# Shaping a minibinder for a nematode nuclear receptor domain

The target comes from a nuclear receptor domain-containing protein of Spiruromorpha, a group of nematodes, and may represent just one domain of it. The binder is a helical miniprotein of 93 residues.

Target sequence: MDNSISPNGTTSATTSPNDTTDFCVVCGDKAIGKHYGAVACNGCKGFFRRSKFYFSVWQNLQYTCRFSKQCNIDKDHRNACRYCRFQKCLADGMKPEG

Starting binder: MDKEEAIERIKDIIEKLEENGSENPAAKRVIRKYYKYKGGEAFLAYLYINMSDEDLQEYFMALFDGDYDDLSDEAFDLFEELVKLLLELKRAQ

Predicted complex (target, then binder):
């Protein structure tokens, strides 16, 4: 079996541009893999896991948004609003079952 | 479990976090708080006397505000156990 690496630097023939990026679908930070059904960074993986746990132990817990429920969730702002971050995790395909 | 068993288990959790999570900001904050209040019973009294259930919710959620890229699954399992134990003790009071 031959090596798929080309000497002229065209080794990307087996990869799709940007469709296979290692970026978190929630915040755009560098992803560590697929977690809870979505490509996610370690921060959003951990946030989703913690959120599941908190809701399981505090029956009346609700995340609240101090704004209009449309906060920008990117690497630099994702920690500003738990509500919007969690809603985006769900919207982008993260599932409690994993 | 009774209060004495819970205090012993909390001590064990803190010691394991010191071994396995000491570089993590959330682990450092919990360990620092535990020793600031001189361990088990005083740590529990601080949480129970001064905090409503809503304040406890925010306290534990705020430990992890920010990134914790280096917290292992094992260390988070220890935090889950700590929270469950503290809640069980508070509700039994």
């Amino acid at each position: 079996m031959d090596n798929s690496i080309s000497p002229n630097g065209t080794t990307s023939a087996t990869t799709s541009p940007n469709d296979t990026t290692d970026f978190c679908v929630v915040c755009g930070d560098k992803a560590i893999g697929k977690h809870y059904g979505a490509v996610a960074c370690n921060g959003c993986k951990g946030f989703f896991r913690r959120s599941k746990f908190y809701f399981s132990v505090w029956q009346n817990l609700q995340y609240t948004c101090r704004f209009s429920k449309q906060c920008n969730i990117d690497k630099d702002h994702r920690n500003a609003c738990r509500y919007c971050r969690f809603q985006k995790c769900l919207a982008d395909g993260m599932k409690p079952e994993g | 479990m009774d209060k004495e068993e819970a205090i012993e288990r909390i001590k064990d959790i803190i010691e394991k976090l010191e071994e396995n999570g000491s570089e993590n900001p959330a682990a450092k904050r919990v360990i620092r708080k535990y020793y600031k209040y001189k361990g088990g019973e005083a740590f529990l009294a601080y949480l129970y006397i001064n905090m409503s259930d809503e304040d406890l919710q925010e306290y534990f959620m705020a430990l992890f505000d920010g990134d914790y890229d280096d917290l292992s699954d094992e260390a988070f399992d220890l935090f889950e156990e700590l929270v469950k134990l503290l809640l069980e003790l508070k509700r039994a009071q």

The site on the target is largely helical and has two chemical characters. Lys45, Arg49, Arg50, Arg78, Arg82 and Arg85 supply positive charge, while Phe53, Tyr54, Val57, Trp58 and Leu61 offer aromatic and aliphatic surface. The binder faces them with helix 4, helix 5 and the connecting loop.

All structures and binding effects described here are inferred by computation, and none is measured. Each mutant is compared with the template, meaning the best design so far. Mutations always refer to the binder.

## 1. Gly66 to Ser and Glu80 to Trp

When introduced into this binder, these mutations are predicted to impair binding severely. Glu80, in helix 5, forms a salt bridge with the target's Arg49 and lies against its Phe53. Tryptophan reaches the target's Phe53, Val57 and Trp58 but gives up the charge pair. In the loop, Gly66 and its replacement only graze the target. The extra hydrophobic contact may be poor compensation for the salt bridge, although serine could also disturb the loop.

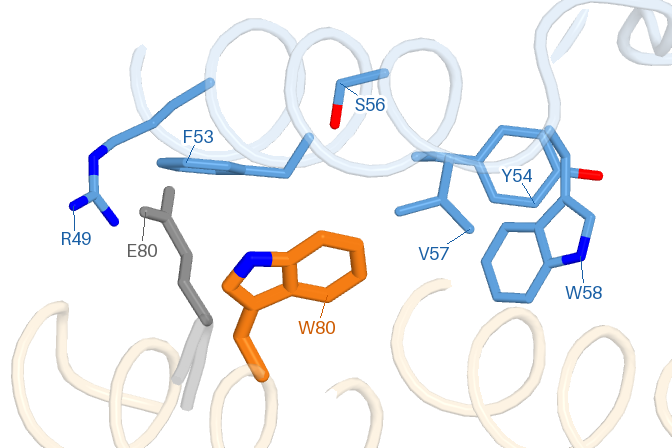
Glu80 to Trp near target Arg49, Phe53, Val57 and Trp58, with the old side chain gray, the new one orange and target residues blue. Dashes in these pictures mark polar contacts in a single prediction; some don't hold up in repeat predictions, and the text doesn't count them.

## 2. Gln57 to Trp, Gly66 to Gln and Asp77 to Trp

This triple mutant falls far short of the template in the prediction, and no reliable bound arrangement emerges. In the template, Gln57 of helix 4 rests on the target's Trp58 and Leu61, and Asp77 of helix 5 pairs with its Arg49. Added bulk, lost charge and a less flexible loop are all possible causes.

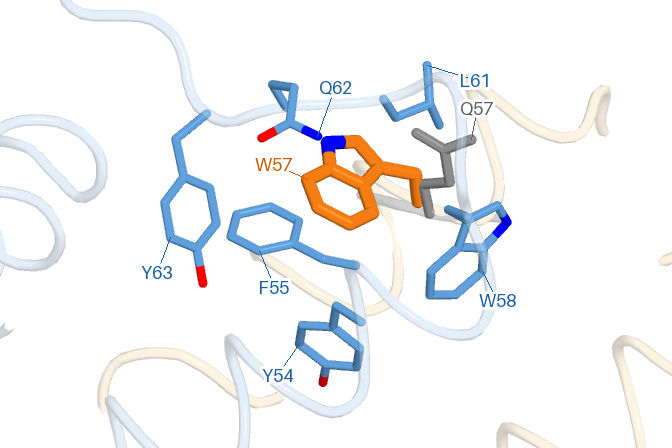
Gln57 to Trp near target Tyr54, Trp58 and Leu61.

## 3. Phe64 to Tyr

If the binder takes on Phe64 to Tyr, its engagement with the target is expected to weaken. Both rings, at this position in helix 4, lie against the target's Arg50, and tyrosine adds a backbone hydrogen bond with it. Elsewhere, the binder's Val83 loses touch with target Trp58. Accommodating the hydroxyl may shift the fit, so an extra hydrogen bond need not be a net gain.

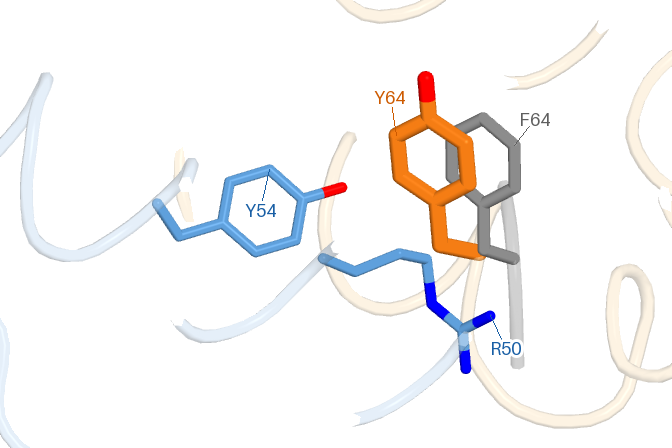
Phe64 to Tyr beside target Arg50 and Tyr54.

## 4. Lys84 to Ala

In silico, Lys84 to Ala should lower affinity for the target. Lys84, in helix 5, leans on the target's Phe53, whereas alanine makes no lasting contact. Lysine's long hydrocarbon stem can cover an aromatic ring, and losing that cover probably explains the decline.

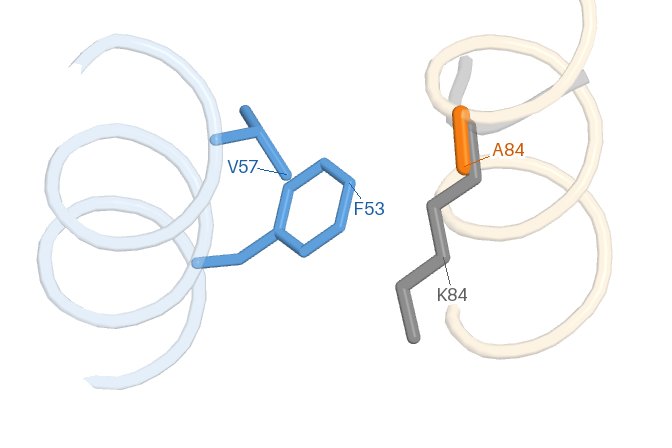
Lys84 to Ala beside target Phe53 and Val57.

## 5. Phe76 to Met

Introducing Phe76 to Met improves predicted binding. Both side chains, in helix 5, nestle against the target's Arg49 and Arg50. The gains appear elsewhere: the binder's Gln57 hydrogen-bonds to target Asn60, and its Phe60 meets target Trp58. Flexible methionine may fit the arginine stems more easily than a rigid ring, letting helix 4 settle. This mutant becomes the template.

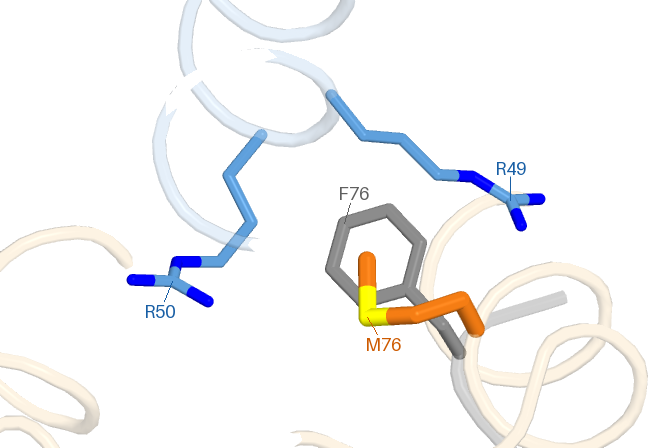
Phe76 to Met beside target Arg49 and Arg50.

## 6. Asp70 to Ser and Glu80 to Val

With these two mutations, the binder is predicted to underperform the template by a wide margin. Asp70, in the loop, sits against the target's Asn42, which serine hardly reaches. Val80 keeps contact with target Phe53 but cannot pair with Arg49. As in mutant 1, the loss of that salt bridge is a suspect, but again it does not come alone.

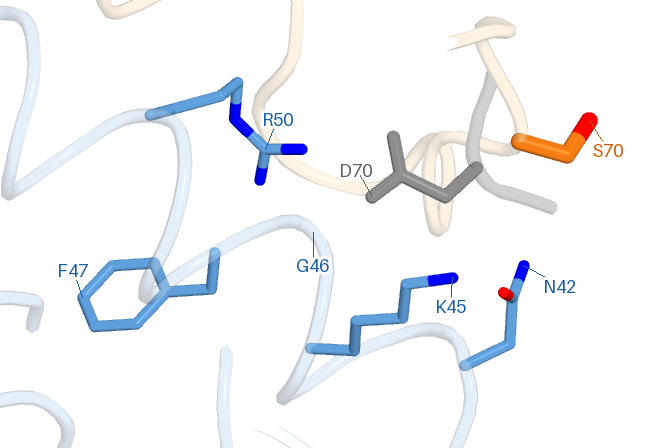
Asp70 to Ser near target Asn42, Lys45 and Arg50.

## 7. Gln57 to Asn and Asp70 to Ser

If the binder takes on this pair, its engagement will likely be greatly impaired. The shorter Asn57 touches the target's Tyr54 and Trp58 but loses the hydrogen bond to Asn60, and Ser70 again draws away from target Asn42. The binder's Phe60 loses its backbone hydrogen bond to target Tyr54 and its contact with Trp58, while the binder's Met61 trades target Leu61 for Arg50. Helix 4 appears to sit differently, though either mutation could be responsible.

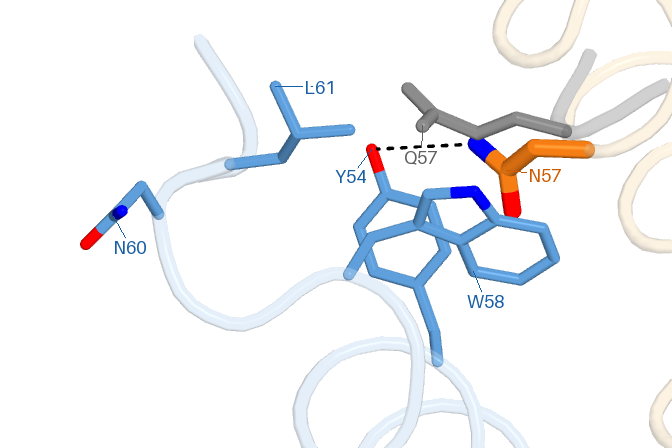
Gln57 to Asn near target Tyr54, Trp58 and Asn60.

## 8. Met61 to Asp

Met61 to Asp should sharply lower the computed affinity. From helix 4, methionine contacts the target's Tyr54, Leu61, Tyr63 and Arg82. Aspartate keeps Tyr54 and forms a salt bridge with Arg82, but the binder's Glu58 loses its own bridge to that arginine. The contacts gained in mutant 5 also vanish. A charge seems ill suited to this largely nonpolar niche, even with a partner nearby.

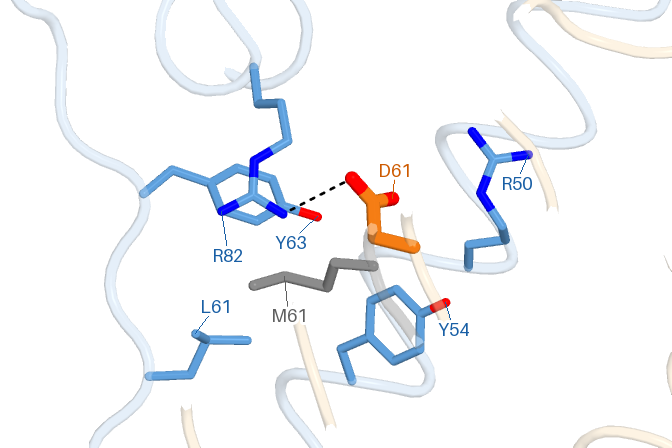
Met61 to Asp among target Tyr54, Leu61, Tyr63 and Arg82.

## 9. Phe60 to Ala, Met76 to Ser and Glu80 to Asp

Introduced together, these mutations are predicted to damage binding badly, leaving no credible placement on the target. All three shorten interface side chains. In the template, Phe60 engages the target's Tyr54 and Trp58, Met76 its Arg49 and Arg50, and Glu80 its Arg49 and Phe53. Both helices probably lose support at once.

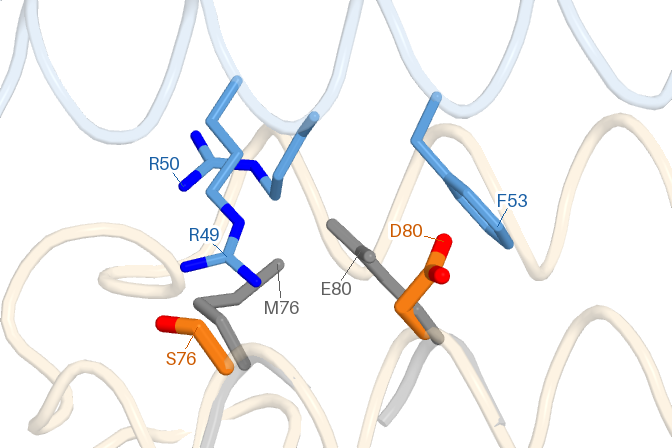
Glu80 to Asp and Met76 to Ser near target Arg49, Arg50 and Phe53, with the mutant laid onto the earlier design's pose.

## 10. Asp53 to Gly and Glu54 to Arg

This double mutant underperforms the template in the model. Both positions, in helix 4, are peripheral: residue 53 skims the target's Trp58 before and after, and Arg54 loses a faint contact with target Asn60. Yet the binder's Gln57, Glu58 and Arg91 lose their polar links to target Asn60, Arg82 and the Val57 backbone, respectively. Glycine may loosen the helix, or arginine may be unwelcome near a positive surface.

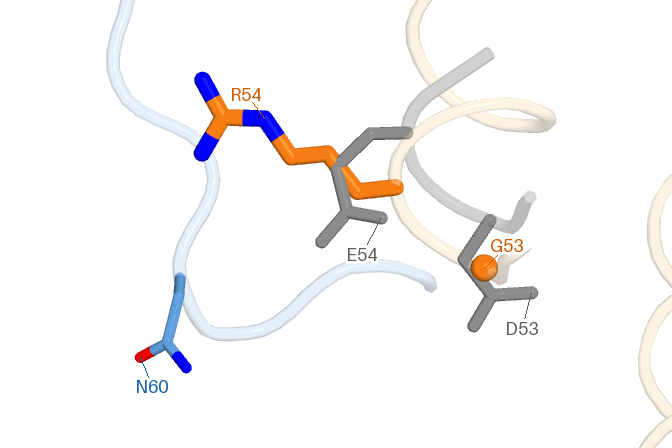
Asp53 to Gly and Glu54 to Arg near target Asn60.

## 11. Gln57 to Leu and Asp77 to Tyr

If the binder adopts these mutations, weaker engagement is expected. Leu57 lies against the target's Tyr54 and Trp58 but cannot hydrogen-bond to Asn60 through its side chain. Tyr77 only brushes target Arg49, where aspartate makes a salt bridge. The binder's Phe60 and Val83 also part from target Trp58. The more hydrophobic side chains apparently fail to repay the lost polar contacts.

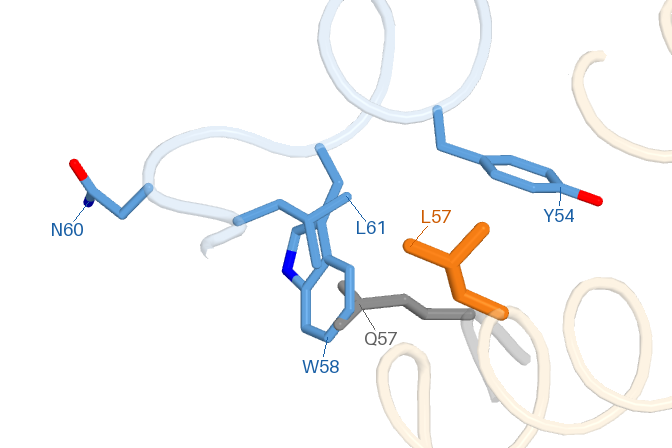
Gln57 to Leu near target Tyr54, Trp58 and Asn60.

## 12. Glu58 to Asp and Asp69 to Lys

In silico, this pair should leave affinity about the same, and the template stays. Asp58 no longer bridges to the target's Arg82. In the loop, Asp69 has only a marginal contact with target Asn42, and lysine has no steady partner. The Glu58 bridge thus seems dispensable, perhaps because the binder's Asp65 also pairs with Arg82.

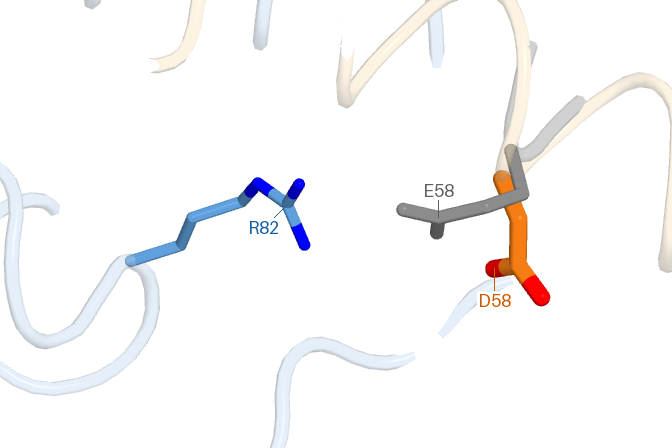
Glu58 to Asp beside target Arg82.

## 13. Asp65 to Met, Glu80 to Asp and Leu87 to Gln

When introduced into the binder, these three mutations heavily impair predicted binding, and the model finds no convincing complex. Methionine cannot replace the salt bridge from Asp65, in helix 4, to target Arg82. Asp80 has less reach toward target Arg49. Glutamine puts a polar group where Leu87, in helix 5, covers target Val57 and Trp58. Any of these could contribute.

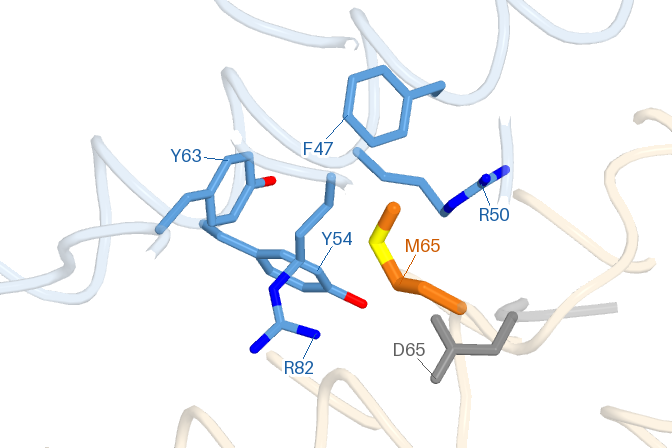
Asp65 to Met near target Arg50, Tyr54 and Arg82.

## 14. Met61 to Val, Asp67 to Pro and Tyr68 to Gly

This combination is predicted to outperform the template. Val61 stays nonpolar and keeps the target's Tyr54, Leu61 and Arg82, giving up Tyr63. In this template, loop residues 67 and 68 make little or no contact, and their replacements have no steady partners either.

Their neighbors gain, however. The binder's Gly66 forms a backbone hydrogen bond with target Asn79, and its Asp69 makes one with target Arg50, plus a salt bridge with Arg78. Rigid proline and flexible glycine may reshape the loop, though their effect cannot be separated from valine's. All three carry forward.

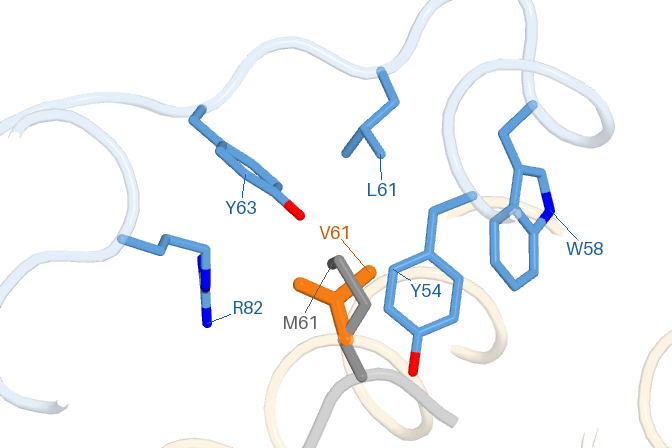
Met61 to Val among target Tyr54, Leu61, Tyr63 and Arg82.

## 15. Val30 to Phe and Asp53 to Glu

If the binder takes on these mutations, its engagement will likely be enhanced. Glu53 reaches farther than aspartate, both resting on the target's Trp58 and hydrogen-bonding to it. Residue 30, in helix 2, has no steady target contact in either form, and the binder's Val61 loses target Leu61. Glutamate offers the more direct explanation, but phenylalanine could act through the binder's fold. Both enter the template.

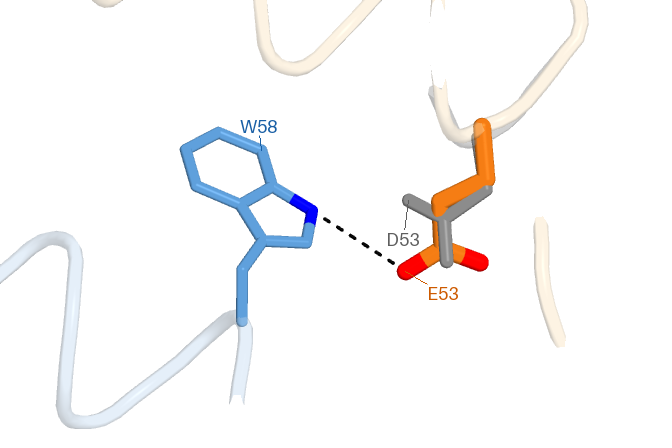
Asp53 to Glu beside target Trp58.

## 16. Phe64 to Met and Leu71 to Ser

These mutations should lower the modelled affinity substantially. Met64 keeps the target's Arg50 and adds Tyr54, while loop residue 71 has no steady target contact before or after. Nearby, the binder's Asp69 and Asp73 lose backbone hydrogen bonds to target Arg50 and Arg49, respectively, and its Asp70 leaves target Asn42. Phenylalanine, leucine or both may hold the loop in position.

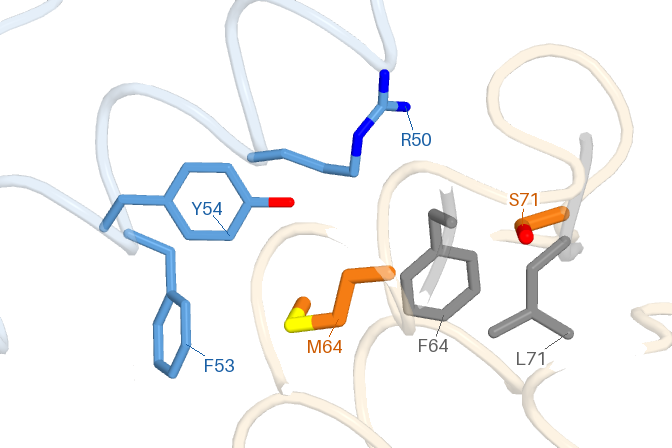
Phe64 to Met and Leu71 to Ser near target Arg50, Phe53 and Tyr54, with the old binder laid onto the new pose.

## What the predictions favor

The best design overall is mutant 15, which carries Phe30, Glu53, Val61, Pro67, Gly68 and Met76. It is predicted to bind far better than the starting binder, and its interface is modelled with confidence.

Final binder: MDKEEAIERIKDIIEKLEENGSENPAAKRFIRKYYKYKGGEAFLAYLYINMSEEDLQEYFVALFDGPGDDLSDEAMDLFEELVKLLLELKRAQ

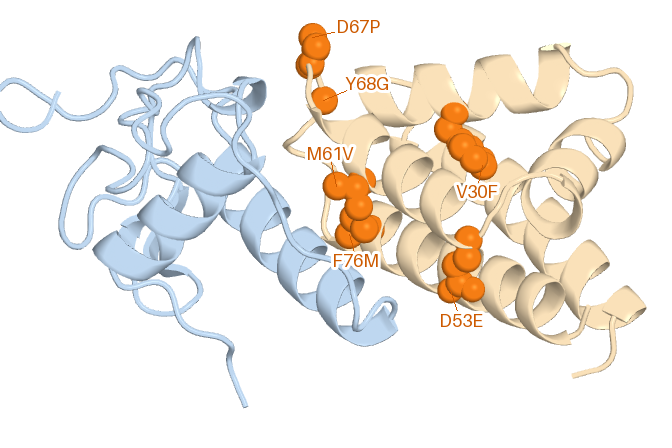
The final complex, with the target pale blue, the binder pale orange and side chains that differ from the start as orange spheres.

The predictions favor acidic side chains facing the target's basic residues. The binder's Asp73, Asp77 and Glu80 converge on target Arg49, its Asp65 meets Arg82, and its Asp69 reaches Arg78 and Arg85 from the altered loop. Every mutant replacing Glu80 fares far worse, although each carries other changes too.

They also favor well-fitted nonpolar contact. Against the target's arginine stems, the binder does best with methionine at 76 and phenylalanine at 64. Position 61 suits a nonpolar residue such as valine. The binder's Phe60, Val83, Lys84 and Leu87 cover the patch formed by target Phe53, Val57 and Trp58, with its Glu53 and Gln57 supplying long polar side chains beside Trp58.

The changes to avoid, on these predictions, are aspartate at binder position 61, tyrosine at 64 and alanine at 84. The combined mutants also argue, less directly, against trading the acids around target Arg49 for hydrophobic residues, or shortening Gln57 and Asp70.